# A nanobody against AbiGI

The target was the bacterial abortive infection protein AbiGI.

Target sequence: MDYKKQIEQHLENSGGIITASYCRSKKIPTVYLSRLVREGDLQRVAEGLYISEEGMYDDYYYFQYRFKKAVFSYETALHLLGATDKIPQDMDVTVYYSYKFNKAPFGVNIHYVNKEIHGLGVVEARTMFNNPVRVYSYERTLCDFIAHEDKMDREVYVKLIRSYSKYAKRDIQALYEIATRMGIDKEVKALMEVVYE

Starting nanobody, numbered sequentially: QVQLVESGGGLVQAGGSLRLSCAASGFTHPPGRMYWYRQAPGKEREWVAAINIVNGSTEYADSVKGRFTISRDNAKNTVYLQMNSLKPEDTAVYYCYVFVFDGYWGQGTQVTVSA

Modelled complex:
Amino acid sequence: MDYKKQIEQHLENSGGIITASYCRSKKIPTVYLSRLVREGDLQRVAEGLYISEEGMYDDYYYFQYRFKKAVFSYETALHLLGATDKIPQDMDVTVYYSYKFNKAPFGVNIHYVNKEIHGLGVVEARTMFNNPVRVYSYERTLCDFIAHEDKMDREVYVKLIRSYSKYAKRDIQALYEIATRMGIDKEVKALMEVVYE
Amino acid sequence: QVQLVESGGGLVQAGGSLRLSCAASGFTHPPGRMYWYRQAPGKEREWVAAINIVNGSTEYADSVKGRFTISRDNAKNTVYLQMNSLKPEDTAVYYCYVFVFDGYWGQGTQVTVSA
């Protein structure tokens, strides 16, 4: 399959976006991206990021392309994992304390954690355009909700745990390992016992 | 140059209806999601509704569920907010919003609901 065909095939599976980094990873010479821009088949929308004429803006992918240390968390993580059918009202992201957003966009909820916790439970998810993003696993997300200083109504926690019990990829051992690393294993156990009666 | 333009606001009595529009122009490609927010005098801007452009799914703030409906006309690159059973507490400037590397707001359209 020639390089132009490989690019076209990728665009069909990504909502019309492609990166120079993707091309390098597949050993596709990036000169083909420049040629497609000159031909009008692609538009460069950021350094190393291109969109086709029929492409759509992938808000989660674009956000993380701009803010590479931000991991999608909380309700946004559950949405991206396919664990809920709700559209989150805000984009929830987590960074470490020394990371600063001087001009974070409106509608973005920024959560801060210690740097040693920041990488805990990071997995890959796919946006609705099939583009890869970094999110917290369901297990880490439960721990984030439970550990949060601003407590939610109890029925929200019950719904979260009940939905988790139906999640086919759930890993109870990983849940407690993450909870222990975050210092909340007792709180997690208590909520699990209440939900299961 | 990217632009979001709201229209359809006005003065209406409680129990009445209005339909807001948000026309998007200058975007070379459609956004994957579009939002409505509102801001009452002296209050923070708050989320009202969202629509996923690809699969059509919607979500609403609890305060407007069952009364407001968000929809889209893809051919016109326009999003609508049908507001029924309006209450005085719905009085606000209504904004549409999209995110593409950064957030883009419209200028807002005033909705005033009299008792």

All structures and binding outcomes here were computer predictions rather than measurements.

## The edge of CDR2

The first variant put alanine in place of the binder's Ser57, which only grazed target Ile87. It was predicted to engage the target about as strongly as the reference, the best design so far, and was set aside. Alanine also just brushed Ile87, so the hydroxyl probably contributed little.

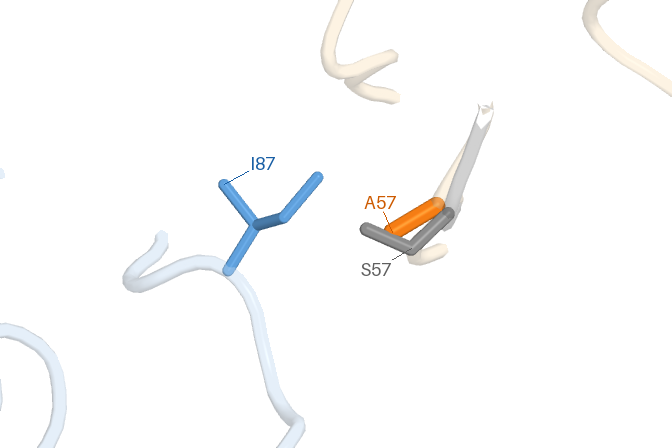
Alanine in place of Ser57 near Ile87, with the old side chain gray, the new one orange and target residues blue. Throughout, dashed lines are the polar contacts of just the one model drawn; the text follows the consensus of the predictions, so the two can differ.

## The CDR3 loop

Leucine went in place of the binder's Phe101, which lay against target Val45, Ala46, Leu49 and Tyr62 and hydrogen-bonded through its backbone to Arg66. Predicted binding shrank. No reliable pose emerged, but leucine may have covered this hydrophobic patch less well than a flat ring.

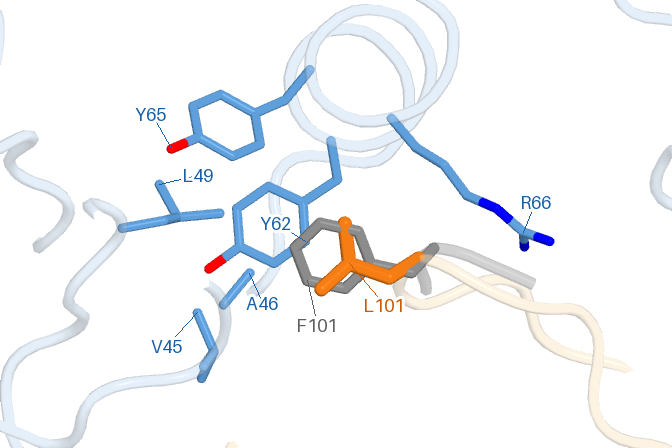
Leucine in place of Phe101, with target Val45, Ala46, Leu49, Tyr62 and Arg66.

Next came tyrosine in place of the binder's Val100, which nestled against target Tyr57 and Tyr62. This pushed modelled binding sharply downward. The variant could not be placed with confidence; there was probably too little room for a large ring.

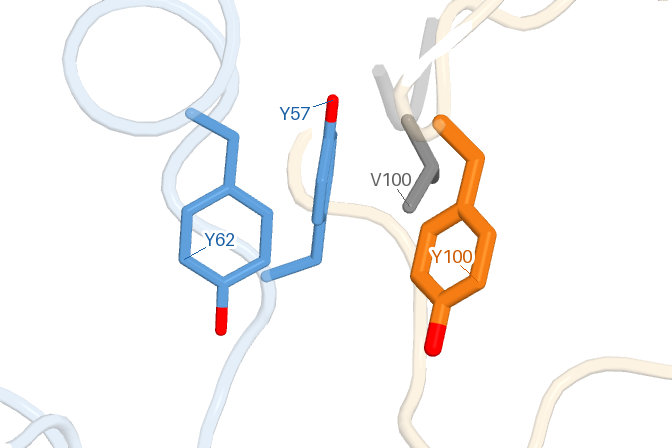
Tyrosine in place of Val100, with target Tyr57 and Tyr62.

## Around target Asp59 and Ile87

One variant combined valine in place of the binder's Arg33 with lysine in place of Phe101. Arg33 formed a salt bridge with target Asp59 and rested on Tyr60, while Phe101 covered the hydrophobic patch. The pair was a loser for predicted binding, and its pose was uncertain. Either removing the salt bridge or bringing a charge to a greasy surface could have been responsible.

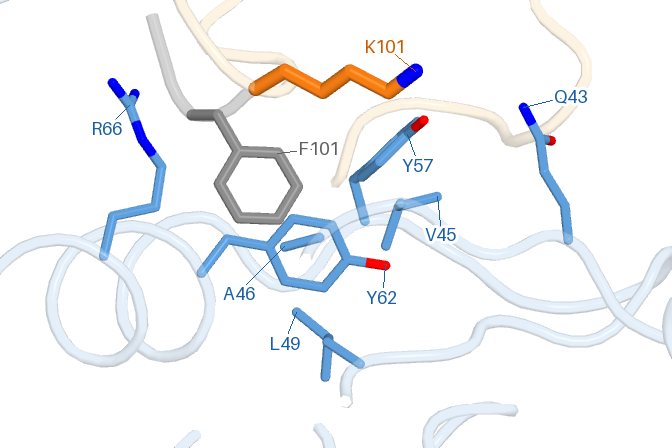
Lysine in place of Phe101, with target Val45, Ala46, Leu49, Tyr62 and Arg66.

In CDR2, methionine went in place of Ala50, which skimmed target Ile87, and tryptophan in place of Glu59, which leaned on target Lys86. This variant was predicted to engage less strongly than the reference. It gave no dependable pose, though added bulk or the loss of an acid near Lys86 was a plausible cause.

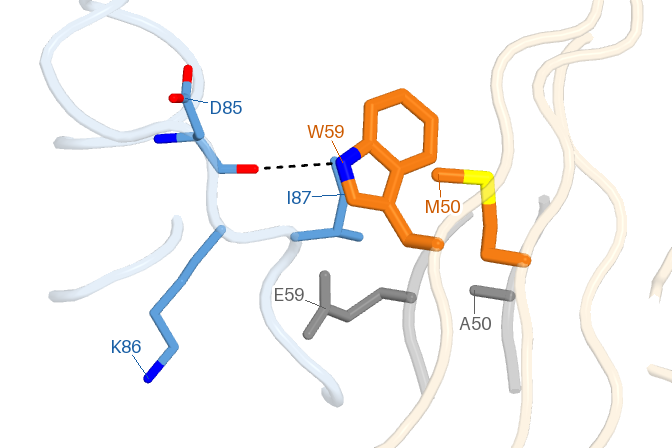
Methionine in place of Ala50 and tryptophan in place of Glu59, with target Asp85, Lys86 and Ile87.

Lysine in place of the binder's Arg33 kept a positive charge at the position that met target Asp59 and Tyr60. Computed binding strength fell, and no trustworthy pose was found. Charge alone apparently did not suffice: arginine's flat guanidinium group can donate several hydrogen bonds and lie against a ring, which lysine does less well.

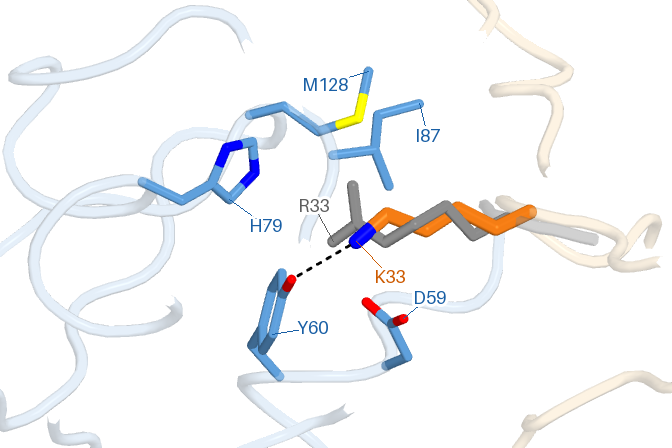
Lysine in place of Arg33, with target Asp59, Tyr60, His79, Ile87 and Met128.

Serine then went in place of Gly32, a CDR1 residue that shared a backbone hydrogen bond with target Tyr57. This moved predicted binding upward, and the variant became the reference. Ser32 still bonded to the Tyr57 backbone, and added a hydrogen bond to Asp59 and packing against Phe129. Nearby, binder Tyr97 settled onto target Phe106, while Phe99 left Asp59. A small polar side chain seemed to fill space that glycine had left empty.

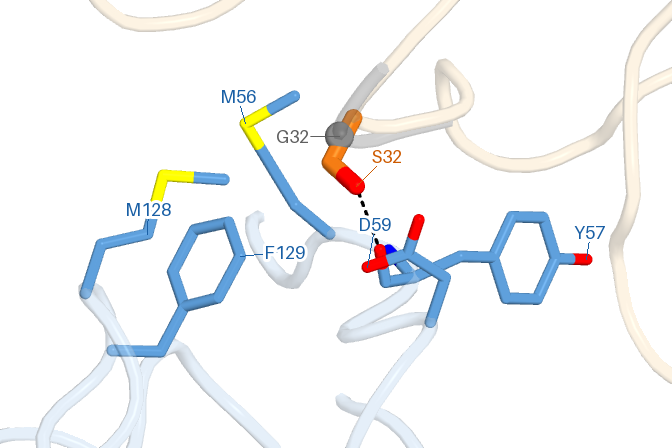
Serine in place of Gly32, with target Met56, Tyr57, Asp59, Met128 and Phe129.

## Around target Pro105 and Phe106

Tryptophan was tried in place of both Glu59 and Tyr97 of the binder. Glu59 now touched target Lys86 and Ile87, and Tyr97 lay on Phe106 and hydrogen-bonded to its backbone. The combination was a heavy loser for modelled binding and had no convincing pose. Tryptophan at 59 had now appeared in two weakened variants, making it a suspect, but it was never tested alone.

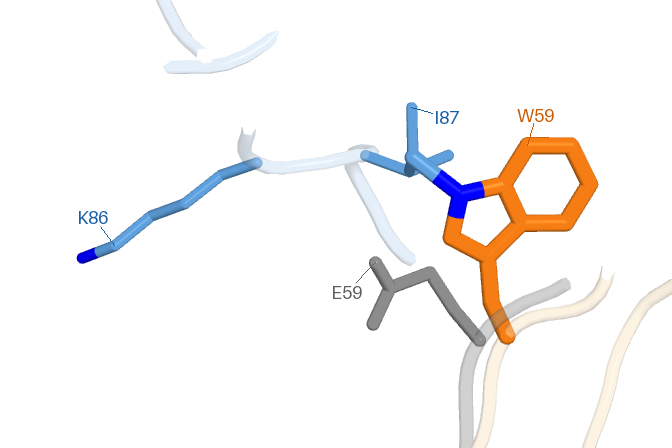
Tryptophan in place of Glu59, with target Lys86 and Ile87.

Another variant paired leucine in place of the binder's Pro31, which lightly touched target Met56 and Tyr57, with glutamine in place of Tyr97, the partner of Phe106. It was predicted to engage far less strongly than the reference. With the pose unresolved, either a floppier CDR1 or the missing ring at 97 could have been to blame.

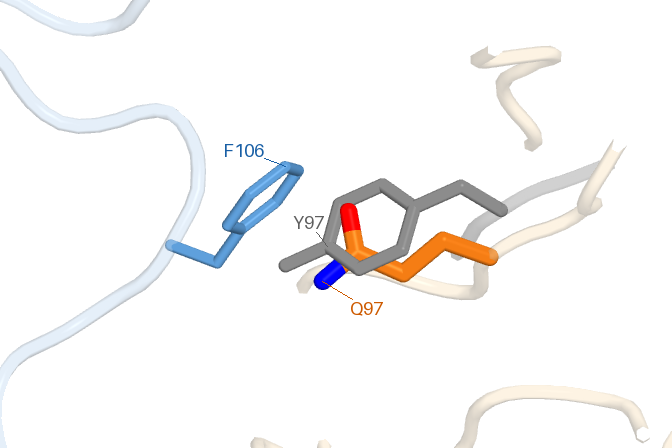
Glutamine in place of Tyr97, with target Phe106.

Proline went in place of the binder's Phe99, which sat against target Phe63 and Pro105. Predicted binding grew, and this became the reference. Pro99 hardly reached the target, brushing only Asp59. Binder His29 gained a hydrogen bond to the Gly55 backbone and Phe101 moved onto Tyr57, leaving Ala46 and Leu49, while Val100 lost Tyr62. The contacts alone did not explain the gain; proline may have stiffened CDR3 in a useful shape.

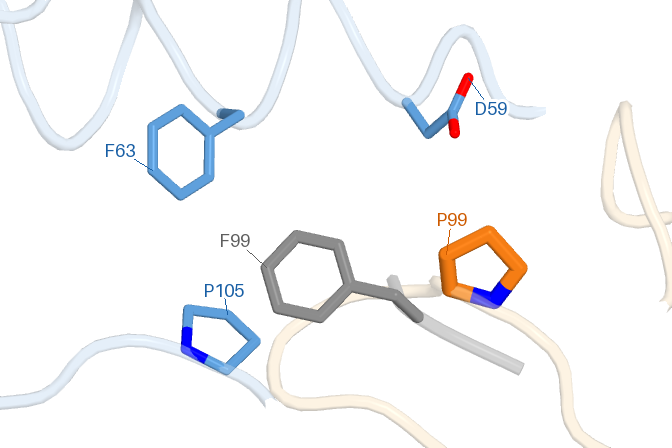
Proline in place of Phe99, with target Asp59, Phe63 and Pro105.

## The target loops at Met56 and Met128

Arginine in place of the binder's Pro30 came together with isoleucine in place of Asn52. Pro30 rested on target Met56 and shared a backbone hydrogen bond with Tyr57; Asn52 touched Met128. The pair pushed computed binding upward and was carried forward. Arg30 kept proline's contacts and added a backbone bond to Gly55, plausibly using the amide hydrogen that proline lacks. Ile52 reached both Ile87 and Met128, suitable neighbours for a hydrophobic side chain. Binder Thr28 and His29 lost some contacts, and neither mutation could be credited alone.

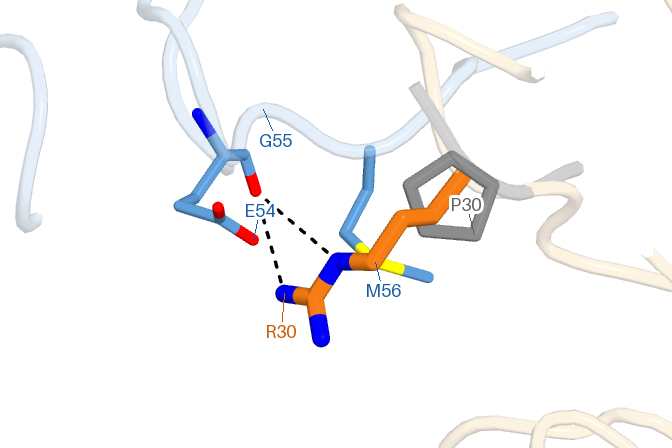
Arginine in place of Pro30, with target Glu54, Gly55 and Met56.

Alanine went in place of the binder's Val54, which leaned on target Phe129. The mutation was roughly neutral for predicted binding and was not kept. Ala54 barely reached Met128 and Phe129, and binder Phe101 slipped off Tyr62, suggesting that neither lost contact mattered much.

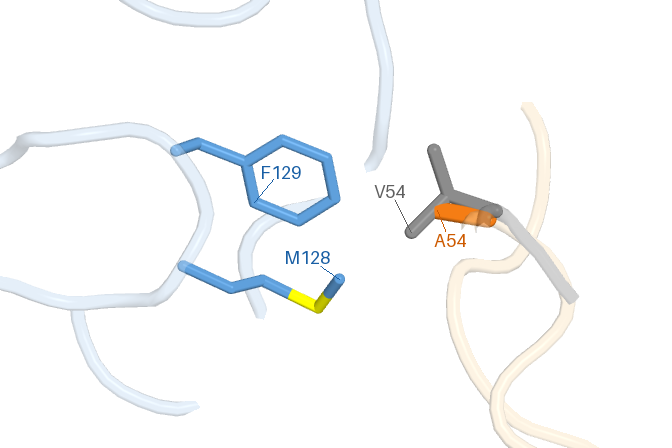
Alanine in place of Val54, with target Met128 and Phe129.

## The aromatic residues of CDR3

Tryptophan in place of the binder's Tyr97 was combined with tyrosine in place of Phe101. Tyr97 lay on target Phe106, while Phe101 touched Tyr57 and Tyr62 and bonded through its backbone to Tyr57. This variant was predicted to engage more strongly than the reference and replaced it. Trp97 stayed on Phe106, and Tyr101 kept both Tyr57 contacts but not Tyr62. Binder His29 gained contacts with Gly16, Gly55 and the Ser52 backbone. The broader ring at 97 may have helped, although the two mutations were not separated. Its acceptance here deepened the suspicion of tryptophan at 59.

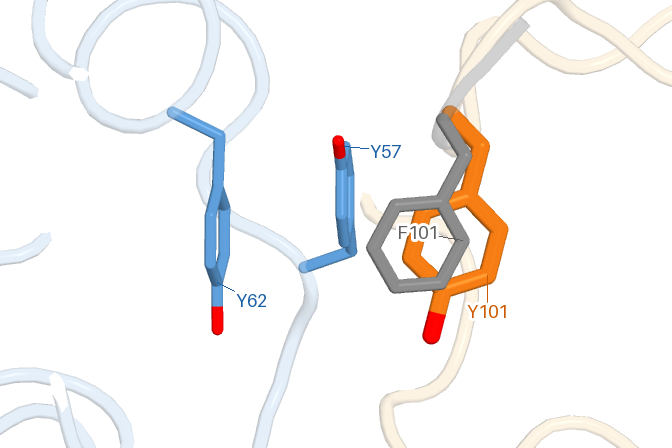
Tyrosine in place of Phe101, with target Tyr57 and Tyr62.

## Target Asp59 and Tyr60

Proline went in place of the binder's Arg33, which now hydrogen-bonded to target Tyr60 as well as resting on it and pairing with Asp59. Modelled binding shrank steeply, leaving no reliable pose. Proline could supply neither the charge nor the hydrogen bond, and may also have strained the backbone.

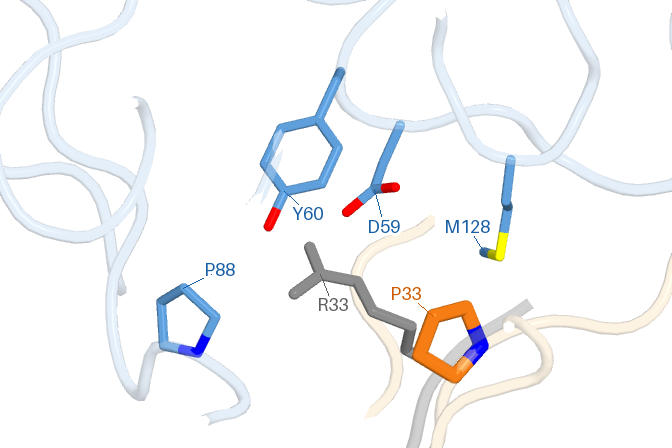
Proline in place of Arg33, laid onto the earlier design's pose, with target Asp59, Tyr60, Pro88 and Met128.

Glutamate in place of that same Arg33 was paired with serine in place of the binder's Glu59, which touched target Lys86 and Ile87. Together they drove predicted binding far downward. The pose shifted, Glu33 sat close to the like-charged Asp59, Ser59 kept only Ile87, and binder His29 lost Gly16 and Met56. Repulsion was the likeliest cause, though serine may have contributed.

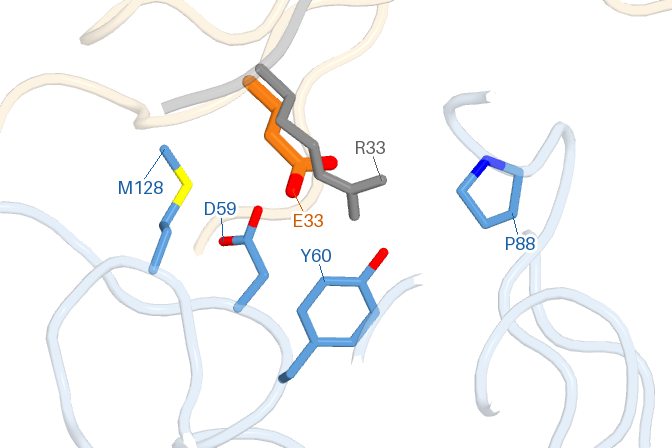
Glutamate in place of Arg33, with target Asp59, Tyr60, Pro88 and Met128.

## The whole interface

The best design carried Arg30, Ser32, Ile52, Trp97, Pro99 and Tyr101. It was predicted to bind far better than the starting nanobody, with a confidently modelled interface.

Final sequence: QVQLVESGGGLVQAGGSLRLSCAASGFTHRPSRMYWYRQAPGKEREWVAAIIIVNGSTEYADSVKGRFTISRDNAKNTVYLQMNSLKPEDTAVYYCWVPVYDGYWGQGTQVTVSA

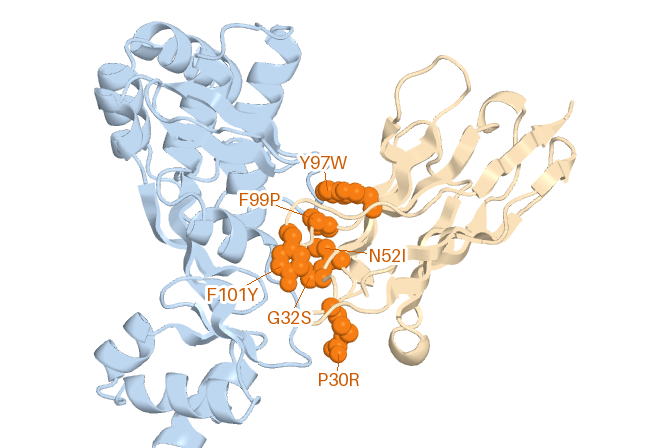
The final complex, with the target pale blue, the binder pale orange and side chains that differ from the start as orange spheres.

The predictions favored a CDR1 that hydrogen-bonded along the target backbone from Gly55 to Tyr57 through His29, Arg30 and a small polar Ser32, with arginine at 33 facing Asp59 and Tyr60. In CDR3 they favored proline at 99, a compact side chain at 100, and aromatic rings at 97 and 101 against target Phe106 and Tyr57. Binder Asp102 paired with target Arg66, and framework Tyr37 and Trp105 also met Phe106, although these went untested. In CDR2, hydrophobic Ile52 appeared to suit target Ile87 and Met128, while positions 54 and 57 tolerated alanine.

The predictions argued against replacing Arg33, even with lysine, and against a large ring at 100 or a nonaromatic residue at 101. Less certainly, because they came only in pairs, they disfavored methionine at 50, tryptophan at 59, leucine at 31 and glutamine at 97.